The target is a STAS domain-containing protein from Oleispira.

Target sequence: MSEGHQVECGERMTIEKVESLYSQLESALLEHGKIELIADRVQQCDTASLQLIVNLLKASKQQGHSVIWIKPSQAIINVAELLGLIEPLELTQHIVR

Starting minibinder: MRREELAERLEAFVEALSGFRLLMSSERLRRILGEEATDIQAELYDRGVEVRRSGRVSKEDVVSLFEEYVEALREVLPDVTEGAERVLERLRRQ

Predicted structure:
């Protein structure tokens, strides 16, 4: 059985969609020590959603869990760079210069 | 910074903040993100929309909006503001 549990971010990481995603992640962290965020299809995101993810990442670290990005889209990277959230979102290794 | 780049940055900023208007109706999510910081960022969205409608975006407009975004972020997430502060410094220099 796979050690990492995959969660699909979908096409929109915006507040009207993200509450369901956030609840899914909270539940997954109760059962898995490692979560992989599949984010290659995200076409749009907002900073409210990204700030929710920052809170999730901070909470998961305090519990000793691991949450990592898999192929985060350019849409996510662009918003994170615009708003200075690359580091707290743990996206540093996904920036290509 | 060229006027085209300022307009593009303002547009991206406004779009990135748009979710805070929807968040005003969710007590749970507002509590997670900080109620005051959420209200401030929803107001920044409104101000960004008004600056965009003016058709005349200045560097001072963009810097002022981003300064208040950083202050809102500092109130709720004080340990994660370093990146945003660096972005603000780059904006000021351009």
């Amino acid at each position: 059985m796979s050690e990492g549990h995959q969660v699909e971010c979908g096409e929109r990481m915006t507040i009207e969609k993200v509450e369901s995603l956030y609840s899914q992640l909270e539940s997954a962290l109760l059962e898995h020590g490692k979560i992989e965020l599949i984010a290659d299809r995200v076409q749009q995101c907002d900073t409210a959603s990204l700030q929710l993810i920052v809170n999730l990442l901070k909470a998961s670290k305090q519990q000793g869990h691991s949450v990592i990005w898999i192929k985060p889209s350019q849409a996510i990277i662009n918003v994170a760079e615009l708003l200075g959230l690359i580091e707290p979102l743990e996206l540093t290794q996904h920036i290509v210069r | 910074m060229r006027r085209e780049e300022l307009a593009e940055r303002l547009e991206a900023f406004v779009e990135a903040l748009s979710g805070f208007r929807l968040l005003m109706s969710s007590e749970r999510l507002r509590r997670i993100l900080g109620e005051e910081a959420t209200d401030i960022q929803a107001e920044l969205y409104d101000r960004g929309v008004e600056v965009r409608r003016s058709g005349r975006v200045s560097k001072e407009d963009v810097v002022s909006l981003f300064e208040e975004y950083v202050e809102a972020l500092r109130e709720v997430l004080p340990d994660v503001t370093e990146g945003a502060e660096r972005v603000l410094e780059r904006l000021r220099r351009q």

All structures and binding effects here come from computation, not measurement.

## Mutant 1

Q: Do the binder substitutions L29->F and R86->F help or harm predicted binding?

A: Neither, really. In helix 2, F29 keeps the target's E19 and L52 and trades I15 for Y22. Helix 5 loses R86's salt bridge to target E87, which appears dispensable. The starting design remains the reference, the best so far.

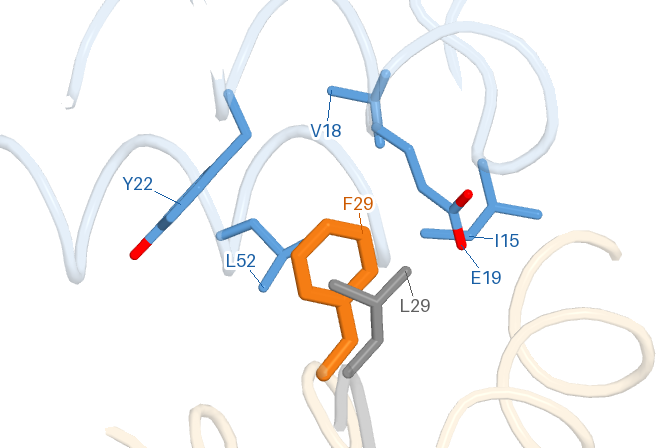
L29->F beside target I15, E19, Y22 and L52, with the old side chain gray, the new orange and the target blue. Here and below, any dashes link polar atoms that lie close in one sampled model; the text follows the consensus of the predictions, so the two can differ.

## Mutant 2

Q: Can Y69->F with V87->R be regarded as beneficial?

A: No, it is predicted to be detrimental. In helix 4, F69 still meets target L83 but lacks the hydroxyl that hydrogen-bonded to its backbone. R87's new bonds to the backbone of target E81 and L82 apparently do not compensate.

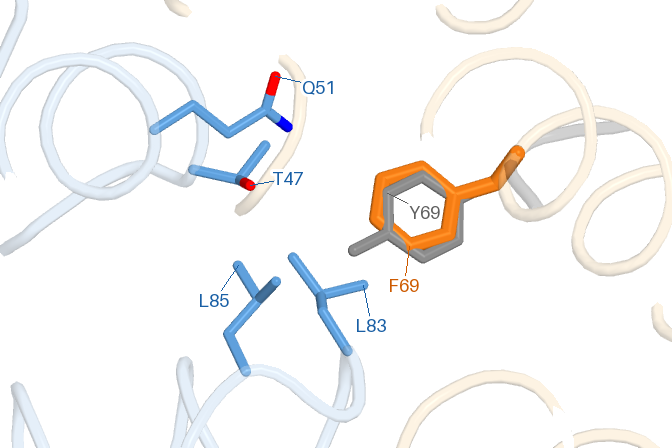
Y69->F near target T47, Q51, L83 and L85.

## Mutant 3

Q: Do F20->L and Y69->E cost us anything?

A: Yes, predicted binding is lost. L20, in helix 1, only grazes target T47 and A48, where phenylalanine sat firmly. E69 gives up tyrosine's hold on target L83, and its charge probably suits that leucine poorly.

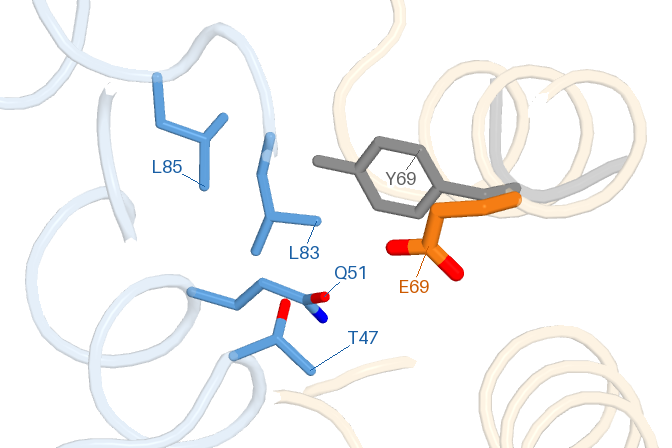
Y69->E near target T47, Q51, L83 and L85.

## Mutant 4

Q: What do R9->T, L22->V and Y69->V do to the interaction?

A: They greatly loosen it in the model. In helix 1, T9 no longer reaches target L82, though V22 keeps I15 and adds E16. V69 cannot make tyrosine's hydrogen bond and only brushes target L83. Shorter side chains plausibly leave gaps.

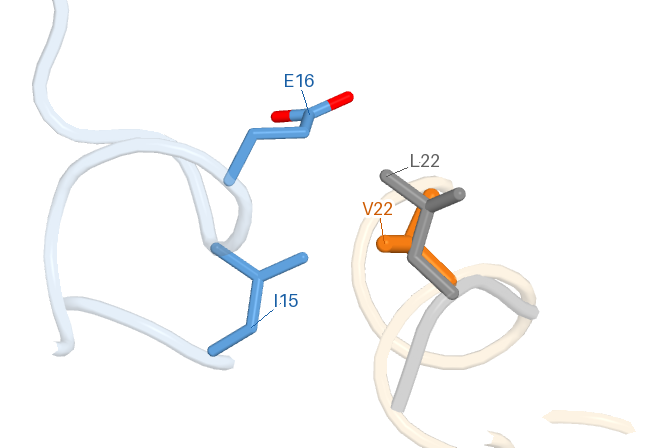
L22->V beside target I15 and E16.

## Mutant 5

Q: Do L22->M, S26->P and I32->V help or harm?

A: They harm predicted binding. M22 retains target I15, but P26, in a loop, loses serine's faint contact with target E19. The smaller V32, in helix 2, keeps target L52 and N55 but releases Y22. No single cause is isolated.

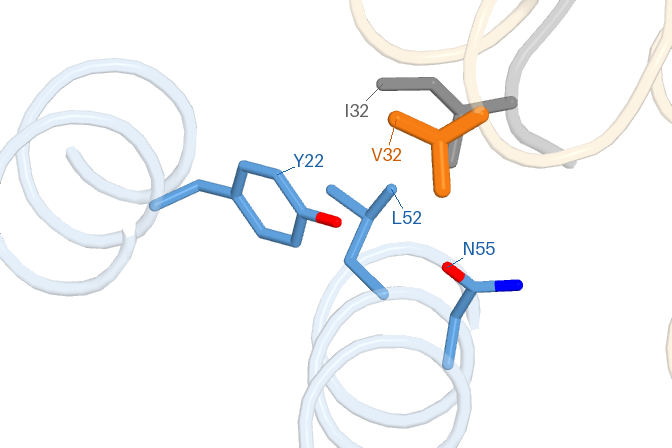
I32->V near target Y22, L52 and N55.

## Mutant 6

Q: Is T38->S with E68->G beneficial for engaging the target?

A: Yes, a benefit is predicted. These positions, in helices 3 and 4, make no lasting target contact before or after, so contacts do not explain the gain. Both substitutions enter the new reference.

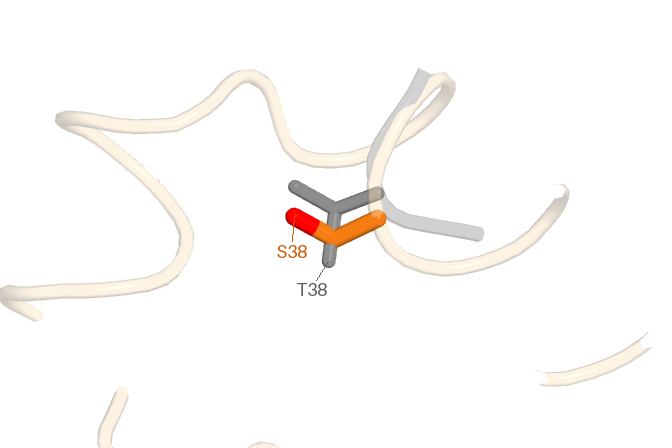
T38->S, with no target residue close enough to draw.

## Mutant 7

Q: Is there a cost to A16->L and A84->V?

A: Yes, a large predicted loss. L16, in helix 1, keeps its backbone hydrogen bond to target T47 and adds contacts with V79, L82 and L83. V84, in helix 5, loses the backbone bond to target G84. The binder's F13, L73 and L77 also lose contacts, suggesting that added bulk pries the surfaces apart.

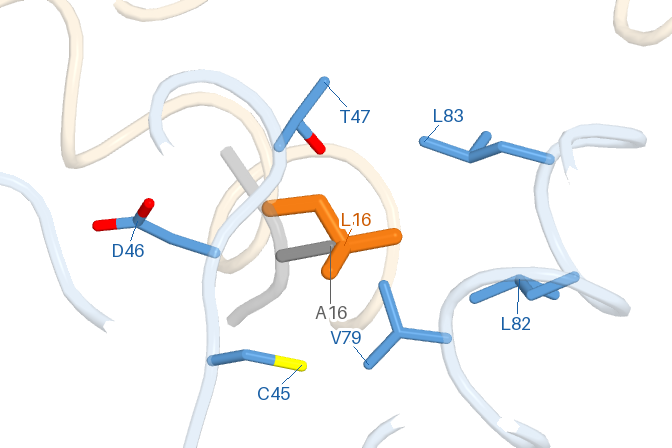
A16->L near target T47, V79, L82 and L83.

## Mutant 8

Q: Say what L22->Y, L23->V and R52->L do to the interaction.

A: They are predicted to tighten it. Leucine at 22 met only target I15, whereas tyrosine also lies against E16 and hydrogen-bonds to E19. V23 retains target I15, and binder position 52, in helix 3, stays off the interface. Tyrosine's ring and hydroxyl are a plausible cause, though not tested alone. All three join the reference.

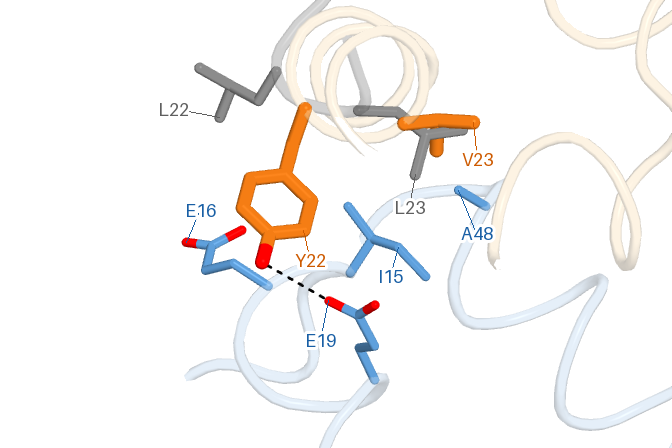
L22->Y and L23->V near target I15, E16 and E19.

## Mutant 9

Q: Do F13->E, Y69->L and A84->Y help or harm?

A: They harm predicted binding severely. In helix 1, E13 shifts from target L83 to L82, bringing charge to a greasy patch. L69 loses its hydrogen bond and most of its contact with target L83. Y84 spreads over target L83, G84 and L85 but forfeits the backbone bond.

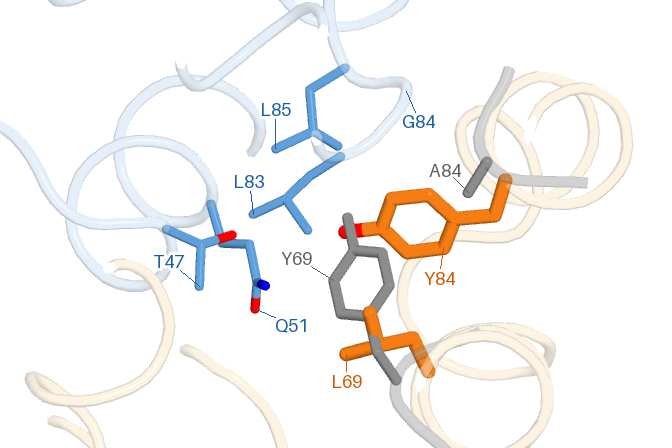
A84->Y and Y69->L near target L83, G84 and L85.

## Mutant 10

Q: Can A16->E with V23->A be considered beneficial?

A: No, it is computed to be detrimental. E16 keeps the backbone bond to target T47 but sets a larger, charged group against nonpolar V79. A23 no longer reaches target I15. Either could be responsible.

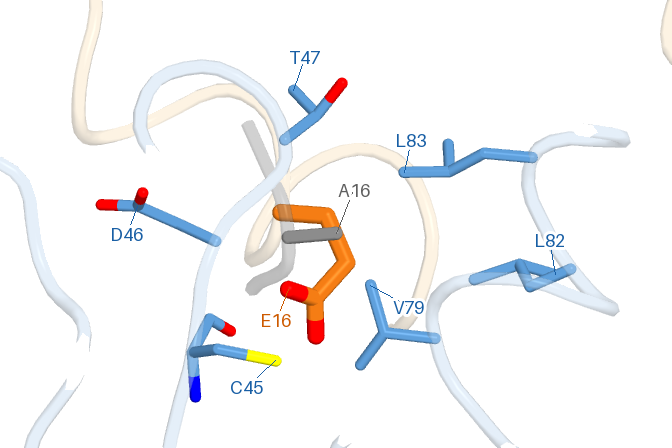
A16->E near target T47, V79, L82 and L83.

## Mutant 11

Q: Do V80->I, A84->R and R86->H cost any binding?

A: Yes, predicted binding falls. I80, in a loop, rests on target P88 as valine did. R84 loses the backbone bond to target G84, and H86 the salt bridge to E87. Mutant 1 tolerated losing that bridge, so suspicion falls on position 84.

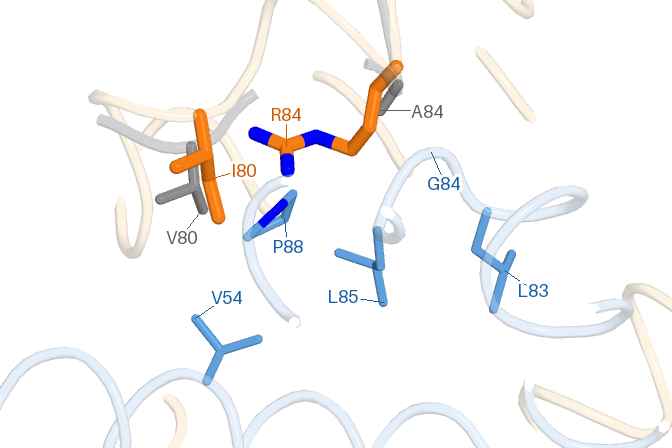
V80->I and A84->R near target L83, G84 and P88.

## Mutant 12

Q: What do R28->I and V87->I do to the interaction?

A: Nothing notable; it holds in the model. Helix 2 loses R28's salt bridge to target E26, while I87, like valine, only skims the target around L82 and G84. Binder A84's backbone bond also lapses, so that bond alone seems inessential. The reference is unchanged.

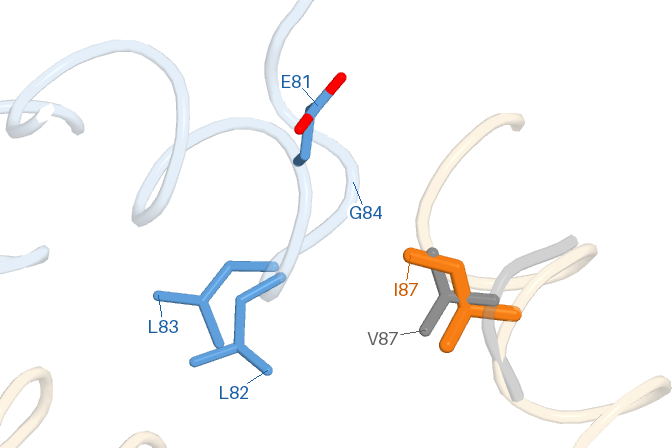
V87->I near target E81, L82, L83 and G84.

## Mutant 13

Q: Do G83->L and A84->M help or harm?

A: They are expected to harm binding. Binder L83 reaches target E87, while M84 exchanges the backbone bond for contact with target L83 and G84. Binder L33 and L73 lose target A48 and Q51 respectively, perhaps because the extra bulk shifts the fit.

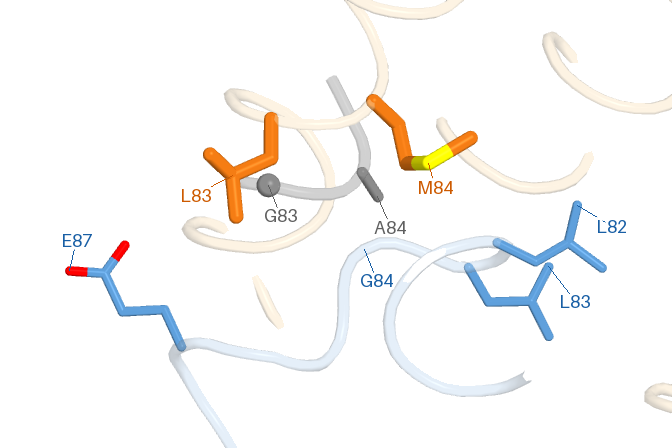
A84->M and G83->L near target L83, G84 and E87.

## Mutant 14

Q: Are A7->E, E15->S and G83->P beneficial?

A: No, they are predicted to be inconsequential. In helix 1, position 7 stays clear of the target and position 15 remains marginal, near target D46. P83 settles against target G84 and E87, and binder A84's backbone bond again lapses without evident penalty. None is carried forward.

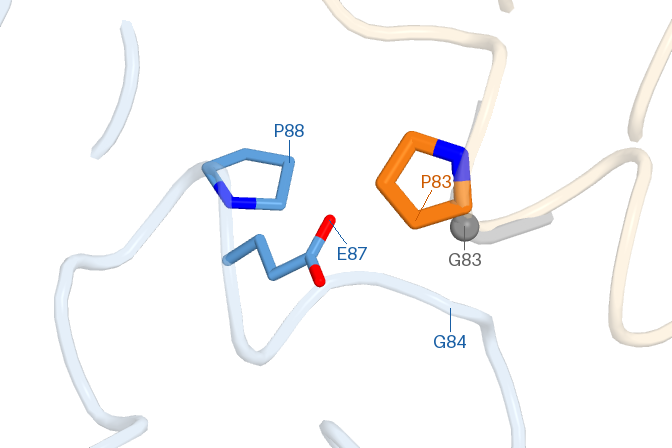
G83->P near target G84, E87 and P88.

## Mutant 15

Q: Do R9->F and Y22->E cost us anything?

A: Yes, modelled binding weakens. F9 contacts target L82 as arginine did. E22 keeps target I15 but loses the hydrogen bond to E19 and puts a negative charge near E16, so repulsion is a likely contributor.

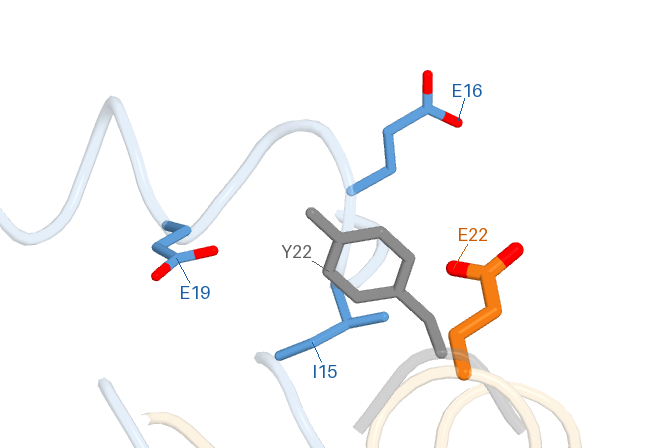
Y22->E beside target I15, E16 and E19.

## Mutant 16

Q: Say what F13->L and F66->T do to the interaction.

A: Little changes in predicted binding. Both phenylalanines lay against target L83; L13 now touches it lightly, and T66, in helix 4, not at all. These rings seem less important than their contacts suggest. The reference stands.

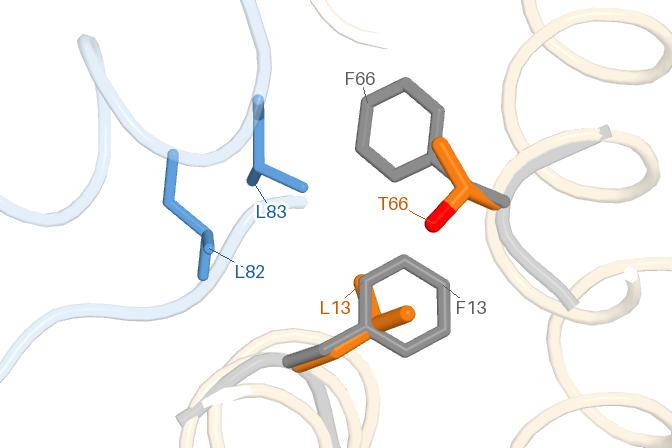
F13->L and F66->T near target L82 and L83.

## Mutant 17

Q: Do F13->N, L17->Q and A84->I help or harm?

A: They do great harm to predicted binding. N13 trades contact with target L83 for a hydrogen bond to L82's backbone, and Q17 sits more firmly against target T47 than leucine did. I84 loses its backbone bond, and binder Y22, S26 and Y69 lose hydrogen bonds too. Crowding at 84 and polarity at 13 may both contribute.

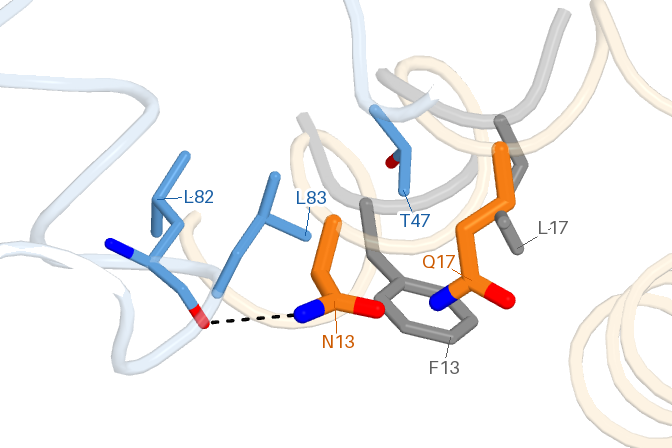
F13->N and L17->Q near target T47, L82 and L83.

## What the predictions favor

The best design overall is mutant 8, which carries L22->Y, L23->V, T38->S, R52->L and E68->G and is predicted to bind better than the start.

Final sequence: MRREELAERLEAFVEALSGFRYVMSSERLRRILGEEASDIQAELYDRGVEVLRSGRVSKEDVVSLFEGYVEALREVLPDVTEGAERVLERLRRQ

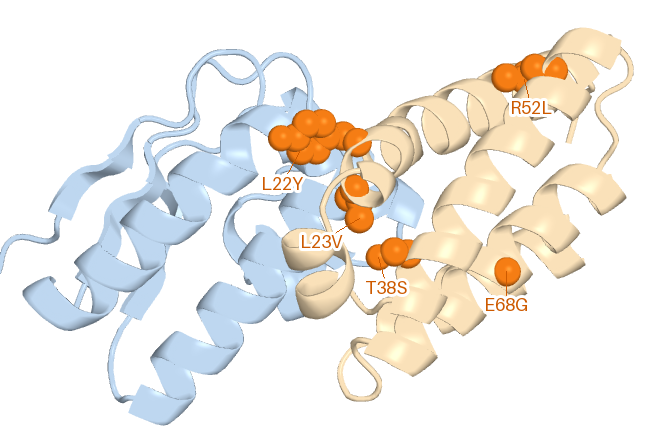
The final complex, with the target pale blue, the binder pale orange and the substituted side chains as orange spheres.

Because substitutions always came in groups, each preference is an inference. The predictions favor tyrosine at binder position 69, covering target L83 and bonding to its backbone. They favor alanine at 16 and 84, where the binder's backbone approaches target T47 and G84. Every mutant replacing any of these three fared worse, even when it added contacts.

Near target I15, E16 and E19, they favor tyrosine at 22 and a nonpolar side chain at 23 long enough to reach I15. Nonpolar residues at 13, 20, 29, 32, 33 and 73 cover the target's L83, A48, L52 and L85. The ring at 66 and the salt bridges from 28 and 86 appear expendable.

The predictions argue against bulk at 16 or 84, polar residues at 13, and negative charge at 22 beside the target's glutamates.